# Designing a minibinder against a PD(D/E)XK endonuclease domain

The target is a PD(D/E)XK endonuclease domain-containing protein from the Terrabacteria group.

Target sequence: MKIKPYERKIIVEFLSNELCMSDKEISGIFDVTRSSITHYRKYHGIKKPLSIGRRGELICVNRLRKLGFTVDDMNIDDPSMPYDLLIDGKIKVEIKTSTINKNDDFSFTFSNAKKNGCRLNERVVELENGRTVKKYSYFADYFVLVGIELDEINFWVIPTDYYPVGTQSITLKPNSKSVFKNNFGLLKED

The site spans helical target residues such as Phe14, Glu18, Leu19 and Lys66, and a strand-and-loop segment from Ile148 to Ile153. The binder has 88 residues.

Starting binder: DDDDARTERLLRRLWRRYAAITGLSPDDDDDDDDSAPFDPEILLSYLDPDSPEARELRAMMRAAPGRPFTRAEQKAAFFILISFLLRQ

Folding the sequences together gives this model.
Amino acid sequence: MKIKPYERKIIVEFLSNELCMSDKEISGIFDVTRSSITHYRKYHGIKKPLSIGRRGELICVNRLRKLGFTVDDMNIDDPSMPYDLLIDGKIKVEIKTSTINKNDDFSFTFSNAKKNGCRLNERVVELENGRTVKKYSYFADYFVLVGIELDEINFWVIPTDYYPVGTQSITLKPNSKSVFKNNFGLLKED
Amino acid sequence: DDDDARTERLLRRLWRRYAAITGLSPDDDDDDDDSAPFDPEILLSYLDPDSPEARELRAMMRAAPGRPFTRAEQKAAFFILISFLLRQ
Repeated sequence: MKIKPYERKIIVEFLSNELCMSDKEISGIFDVTRSSITHYRKYHGIKKPLSIGRRGELICVNRLRKLGFTVDDMNIDDPSMPYDLLIDGKIKVEIKTSTINKNDDFSFTFSNAKKNGCRLNERVVELENGRTVKKYSYFADYFVLVGIELDEINFWVIPTDYYPVGTQSITLKPNSKSVFKNNFGLLKED
Repeated sequence: DDDDARTERLLRRLWRRYAAITGLSPDDDDDDDDSAPFDPEILLSYLDPDSPEARELRAMMRAAPGRPFTRAEQKAAFFILISFLLRQ
């Protein structure tokens, strides 16, 4: 009997590592349940690749360098920095990454759960529901929001002060018209 | 209904995802040589070294000594790998 493709370690590793595919996306390729892929991965000791957030950061670095920007990846150069990328030595960027959901949109989360012993300061807002949100304009000039689909990568470049302070999340559709969609020109400030 | 047609559509979709993730332009006739680095050794590492696919990819690499793969070569290398993985 022929072994199904998803039952081979190499196939799952390639799709996860090199294509940044979630277990859900892989299961859709092979028409099986997501739990089948997850159990197969765990049973064979296949480690998850870089987090989807870190993959979104690397995707963004690659796109910006292709567009001619000098990009310093702070996650490599100085992980203590409160922003992800430094563009042309000047512009600070925070990256948020989402994958397409069942409603065909992307949900980008700005809030965090408040941990015991978490220190609040003037740069963080505590919400009525107990969650916290950074005042992102204190840390970065722009968001770059990365929406990952199977065969398309979506980008939005948005000033960090565009949304009201304390905004917990936003939802974007891949086909929505937006002045921010692919607007990397905002990062070319003199 | 045709398994070959379904496989071909899947290959094109996976190529588009790979190109987008690596900074290549998946749909254009782009002449830009400044694409993100393409490392065929990574693709080769997923192939059975004794396979016809590995032999073909190594031949492509030998035909491009000291230069980056063209867009067409990158796509061909990717299709070699994915066809191997799906055939398994």

All structures and binding outcomes here come from computation, not measurement. Each step makes substitutions in the binder and is compared with the parent, the best design so far.

## Pro65Ala

Q: Loop residue Pro65 has no lasting contact with the target. What does alanine do here?

A: It is predicted to be harmless, and the parent stays. Ala65 makes no lasting contact either.

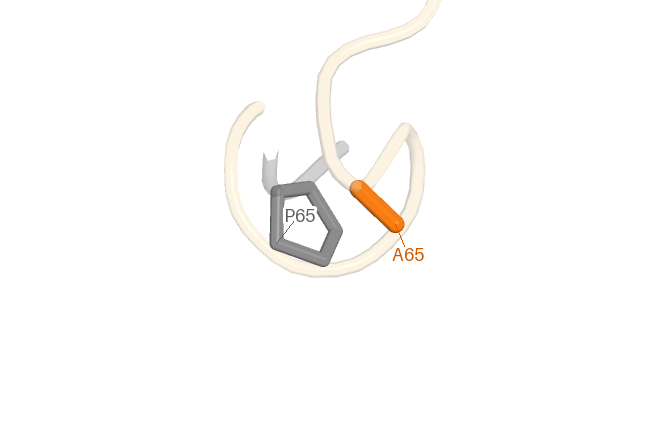
Pro65Ala, with the old side chain gray and the new one orange; target residues, blue in these close-ups, are too distant to appear. Here and below, any dashes link polar atoms that lie close in one sampled model; the text follows the consensus of the predictions, so the two can differ.

## Tyr18Ile/Leu81Ile

Q: Tyr18 rests against target Leu19, and Leu81 against target Phe14. Can isoleucine replace both?

A: Predicted binding is far weaker, with no reliable pose, so the parent stays. Isoleucine branches near the backbone and may fit one or both helical sites poorly.

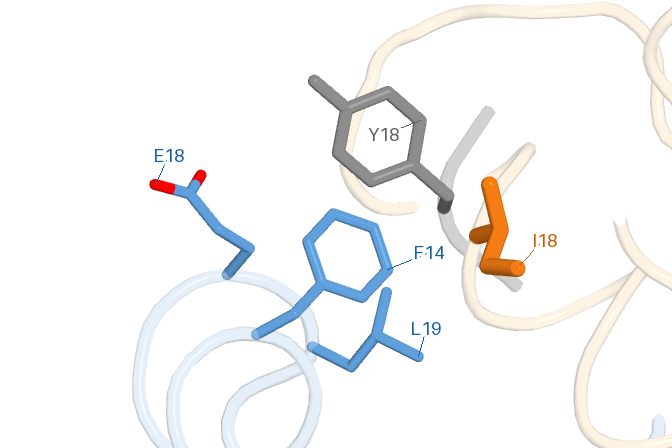
Tyr18Ile beside target Phe14, Glu18 and Leu19.

## Leu43Ala

Q: Leu43, in helix 2, also touches target Phe14. What happens when it shrinks?

A: Predicted affinity holds level, and the parent remains. Ala43 loses the contact, but other binder residues around Phe14 probably suffice.

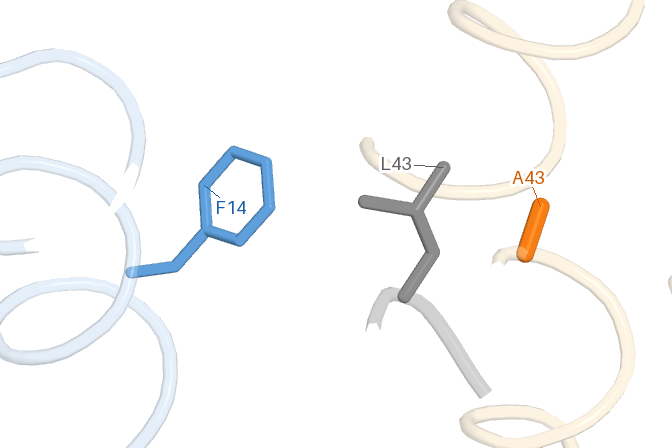
Ala and Leu at the Leu43Ala site, with target Phe14.

## Ala20Leu

Q: Ala20, in helix 1, touches target Ile153. How does a larger side chain fare?

A: The variant is predicted to bind more tightly and becomes the parent. Leu20 reaches target Glu152 as well as Ile153, likely burying more nonpolar surface. Binder Arg16 gains a hydrogen bond to the target Asp151 backbone.

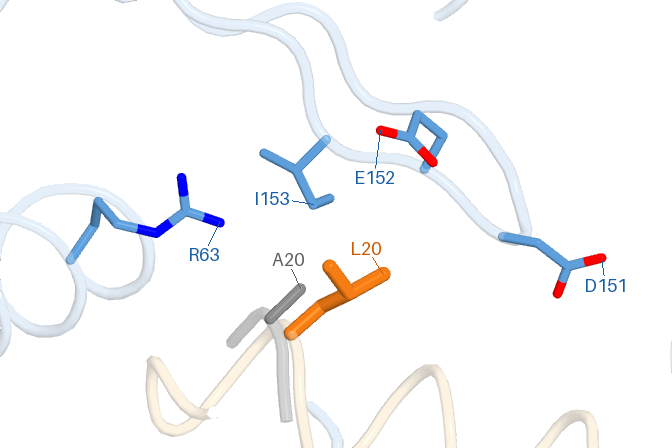
Ala20Leu with target Arg63, Asp151, Glu152 and Ile153.

## Arg17Phe/Ile21Thr

Q: Arg17 hydrogen-bonds to the backbone of target Leu19 and Cys20 and forms a salt bridge with Glu25. Ile21 lies against target Leu19, Cys20 and Ile59. What follows from replacing both?

A: The pair is predicted to destabilize the complex severely and is dropped. No dependable pose emerges. Phenylalanine cannot donate those hydrogen bonds, and threonine brings a hydroxyl to a nonpolar patch; either could be responsible.

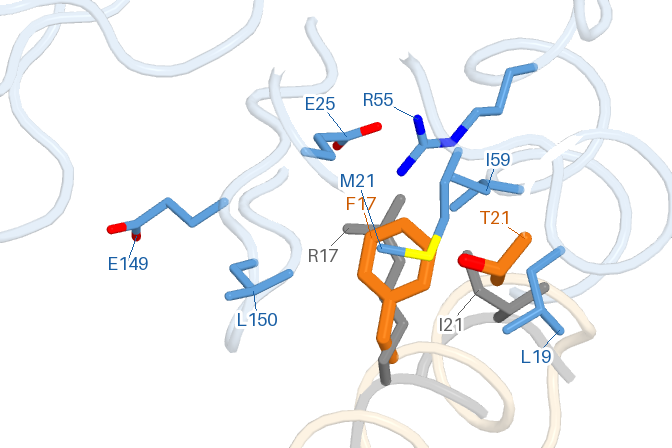
Arg17Phe/Ile21Thr with target Leu19, Met21, Glu25, Arg55 and Ile59.

## Arg13Phe/Gly23Tyr

Q: Arg13 touches target Leu150 and pairs with Asp151, while loop residue Gly23 grazes target Lys66. How do aromatic rings fare here?

A: Predicted affinity is much lower, and the parent stays. Phe13 meets target Met21, Ile29 and Leu150, and Tyr23 meets Lys66, but the pose shifts and binder Arg16 loses its salt bridge to target Glu152. One or both rings may be too bulky for the original pose.

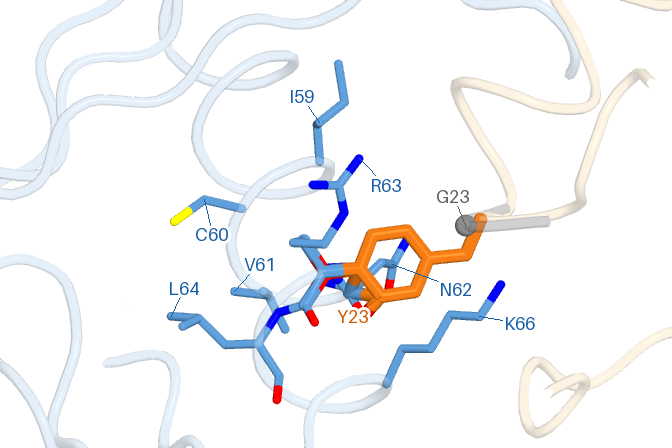
Gly23Tyr near target Asn62, Arg63 and Lys66.

## Tyr46Glu/Phe78Leu

Q: Tyr46 lies against target Phe14 and hydrogen-bonds to Glu18, and Phe78 also touches Phe14. What if both rings go?

A: This is predicted to be very harmful and is discarded. No trustworthy pose is found. Less cover for Phe14, or repulsion between Glu46 and target Glu18, could explain it.

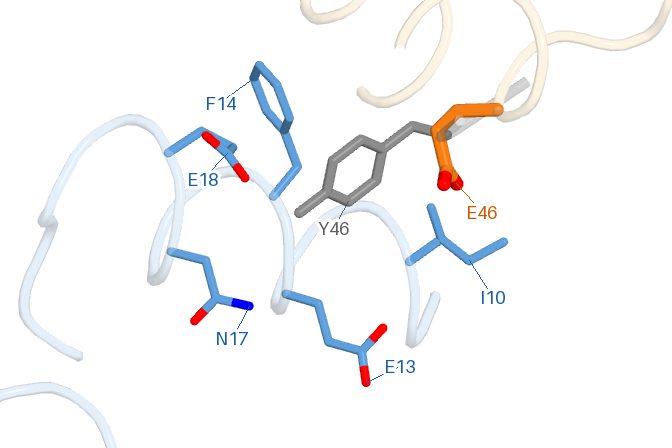
Tyr46Glu, overlaid on the parent's pose, with target Ile10, Glu13, Phe14, Asn17 and Glu18.

## Ile21Val/Thr22Gln

Q: Ile21 contacts target Leu19, Cys20 and Ile59, and its backbone bonds to Asn62, which Thr22 only brushes. What do valine and glutamine bring?

A: Predicted binding is stronger, giving a new parent. Val21 keeps those contacts, while Gln22 brushes target Glu18 and Asn62. Binder Tyr18 gains contact with target Glu18, and Tyr46 with target Glu13 and Asn17. The helices may sit more snugly, though neither substitution can be credited alone.

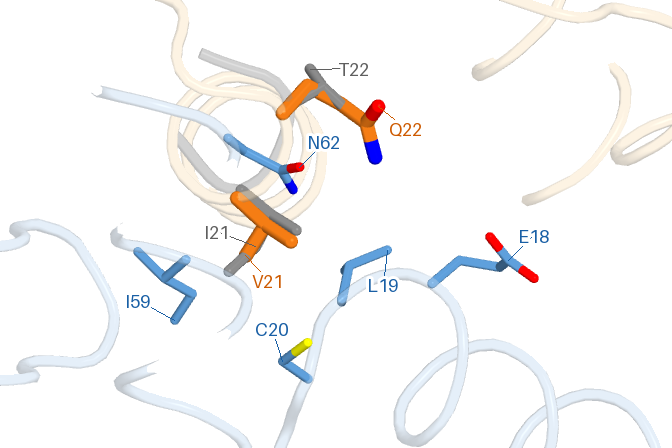
Ile21Val/Thr22Gln with target Glu18, Leu19, Cys20, Ile59 and Asn62.

## Arg16Tyr/Gly23Asn

Q: Arg16 bonds to the target Asp151 backbone and pairs with Glu152. Gly23 makes a backbone hydrogen bond to target Arg63. What does replacing them do?

A: The variant is predicted to bind more weakly, so the parent stands. Tyr16 merely rests on Asp151, and Asn23 touches target Lys66 instead of Arg63. Lost polar bonds or altered loop geometry may account for this.

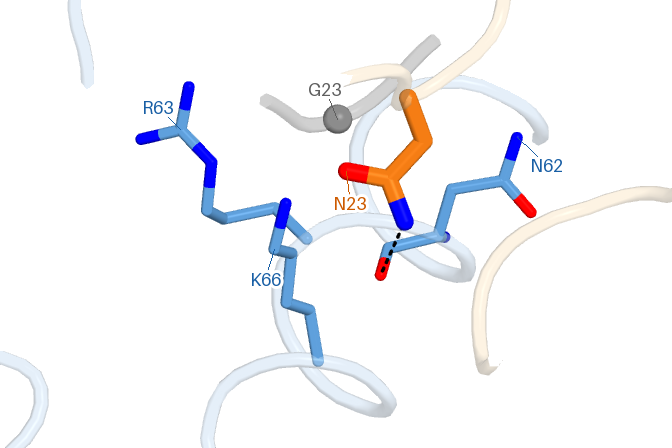
Gly23Asn with target Asn62, Arg63 and Lys66.

## Arg17His

Q: Arg17 bonds to the target backbone and pairs with Glu25, but lies near the positive target Arg55. Can histidine do its job?

A: Predicted affinity is about the same, and the parent is retained. His17 hydrogen-bonds to target Arg55 and the backbone of Leu19 and Leu150. These bonds and reduced repulsion may offset the lost salt bridge.

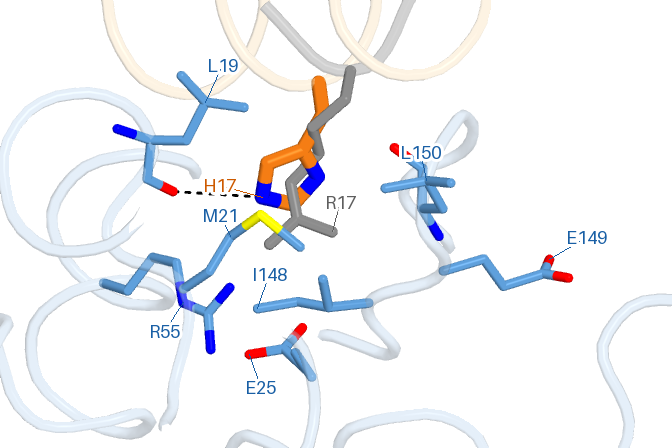
Arg17His with target Leu19, Glu25, Arg55, Glu149 and Leu150.

## Leu24Met/Pro37Asn

Q: Leu24 touches target Lys66, while Pro37 has no lasting target contact. What comes of these loop substitutions?

A: They are predicted to stabilize the complex and are carried forward. Met24 only skims Lys66, and Asn37 makes no stable contact, so their own contacts do not explain the gain. The effect may be indirect: binder Arg17 now engages target Leu150, and Gln22 bonds to the target Glu18 backbone.

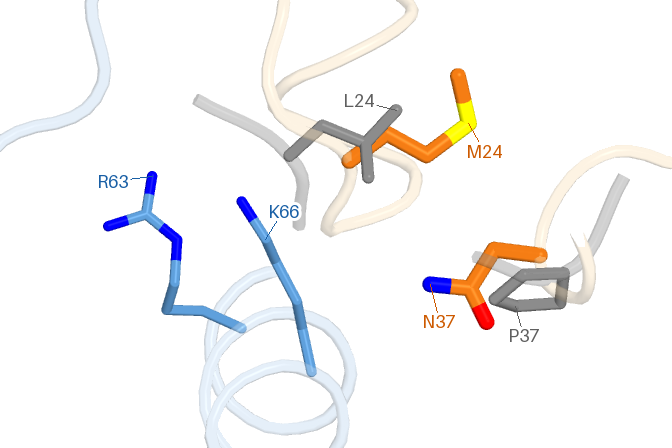
Leu24Met/Pro37Asn with target Arg63 and Lys66.

## Arg13Leu

Q: Arg13 lies along target Leu150 and Asp151, forming a salt bridge with the latter. Does its charge matter?

A: The substitution is predicted to be harmless, and the parent stays. Leu13 touches both residues and adds target Ile29, suggesting that nonpolar contact can replace the salt bridge.

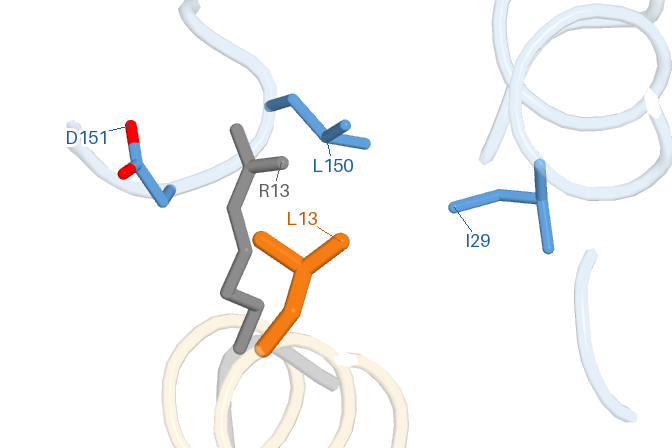
Arg13Leu with target Ile29, Leu150 and Asp151.

## Leu81Arg/Arg87Asn

Q: In helix 4, Leu81 touches target Phe14 and Arg87 grazes target Arg8. What do arginine and asparagine do here?

A: Predicted binding is far weaker, and the pair is dropped. Arg81 still meets Phe14, and Asn87 still grazes Arg8. A charge within the nonpolar cluster is a plausible cause, though it is not tested alone.

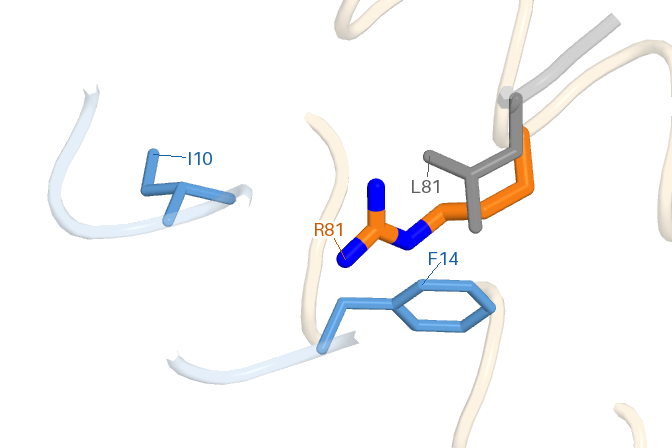
Leu81Arg with target Ile10 and Phe14.

## Tyr18Phe/Ile42Ala

Q: Tyr18 contacts target Glu18 and Leu19, and Ile42 just reaches Glu18. What does trimming both do?

A: Predicted affinity is lower, so the parent remains. Phe18 retains only Leu19, Ala42 still brushes Glu18, and binder Leu43 loses target Phe14. Removing the hydroxyl or the bulk at 42 may loosen this region.

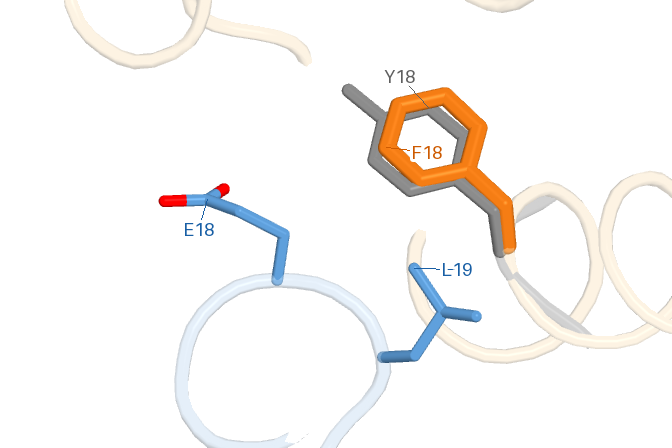
Tyr18Phe with target Glu18 and Leu19.

## Arg71Tyr

Q: Arg71, in helix 4, makes no persistent target contact. How does tyrosine compare?

A: Predicted binding is essentially unchanged, and the parent stays. Tyr71 likewise remains off the interface.

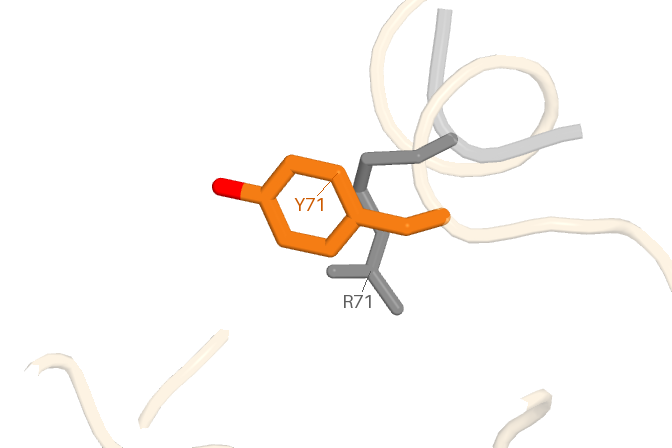
Arg71Tyr, with no target residue near enough to draw.

## Pro68Leu

Q: Loop residue Pro68 also lacks a lasting target contact. What does leucine change?

A: It is predicted to be harmless and is not adopted. Leu68 finds no stable partner on the target.

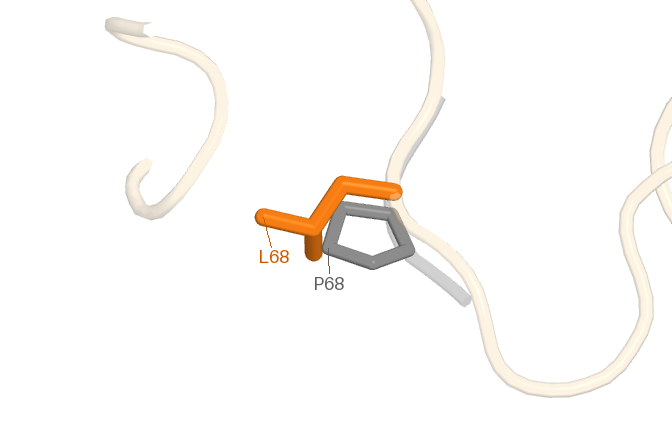
Pro68Leu, with no target residue within drawing range.

## The resulting design

The best design carries Ala20Leu/Ile21Val/Thr22Gln/Leu24Met/Pro37Asn. It is predicted to bind far more tightly than the start, with a confidently modelled interface.

Final binder: DDDDARTERLLRRLWRRYALVQGMSPDDDDDDDDSANFDPEILLSYLDPDSPEARELRAMMRAAPGRPFTRAEQKAAFFILISFLLRQ

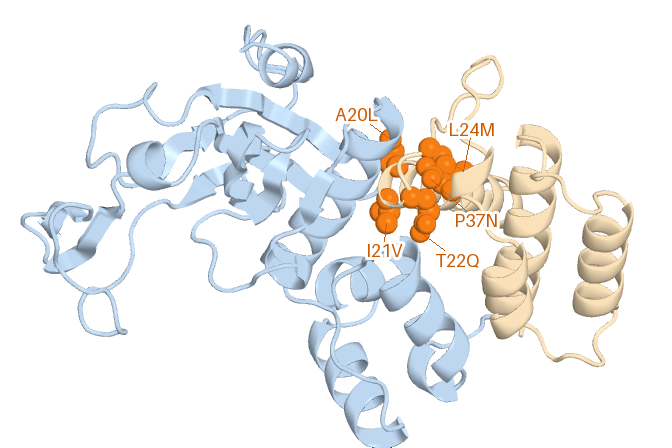
The final complex, with the target pale blue, the binder pale orange and substituted side chains as orange spheres.

## What this target wants

The predictions favor a nonpolar cluster around target Phe14, supplied by binder Tyr46, Phe78, Leu81, Ile82 and Leu85; Leu43 is dispensable. Along helix 1, they favor leucine at 20 against target Ile153, valine at 21 near target Leu19 and Ile59 (tested together with Gln22), and keeping Tyr18.

Position 17 appears to need a hydrogen-bond donor for the target backbone, either arginine or histidine. Arg16 suits the acidic target Asp151 and Glu152, while position 13 accepts arginine or leucine. Met24 and Asn37 are favored as a pair, and substitutions at 65, 68 and 71 make little predicted difference.

The predictions argue against adding charge near target Phe14, removing the rings at 18, 46 and 78, or replacing Gly23. These warnings all come from paired substitutions, so the blame at any single position is uncertain.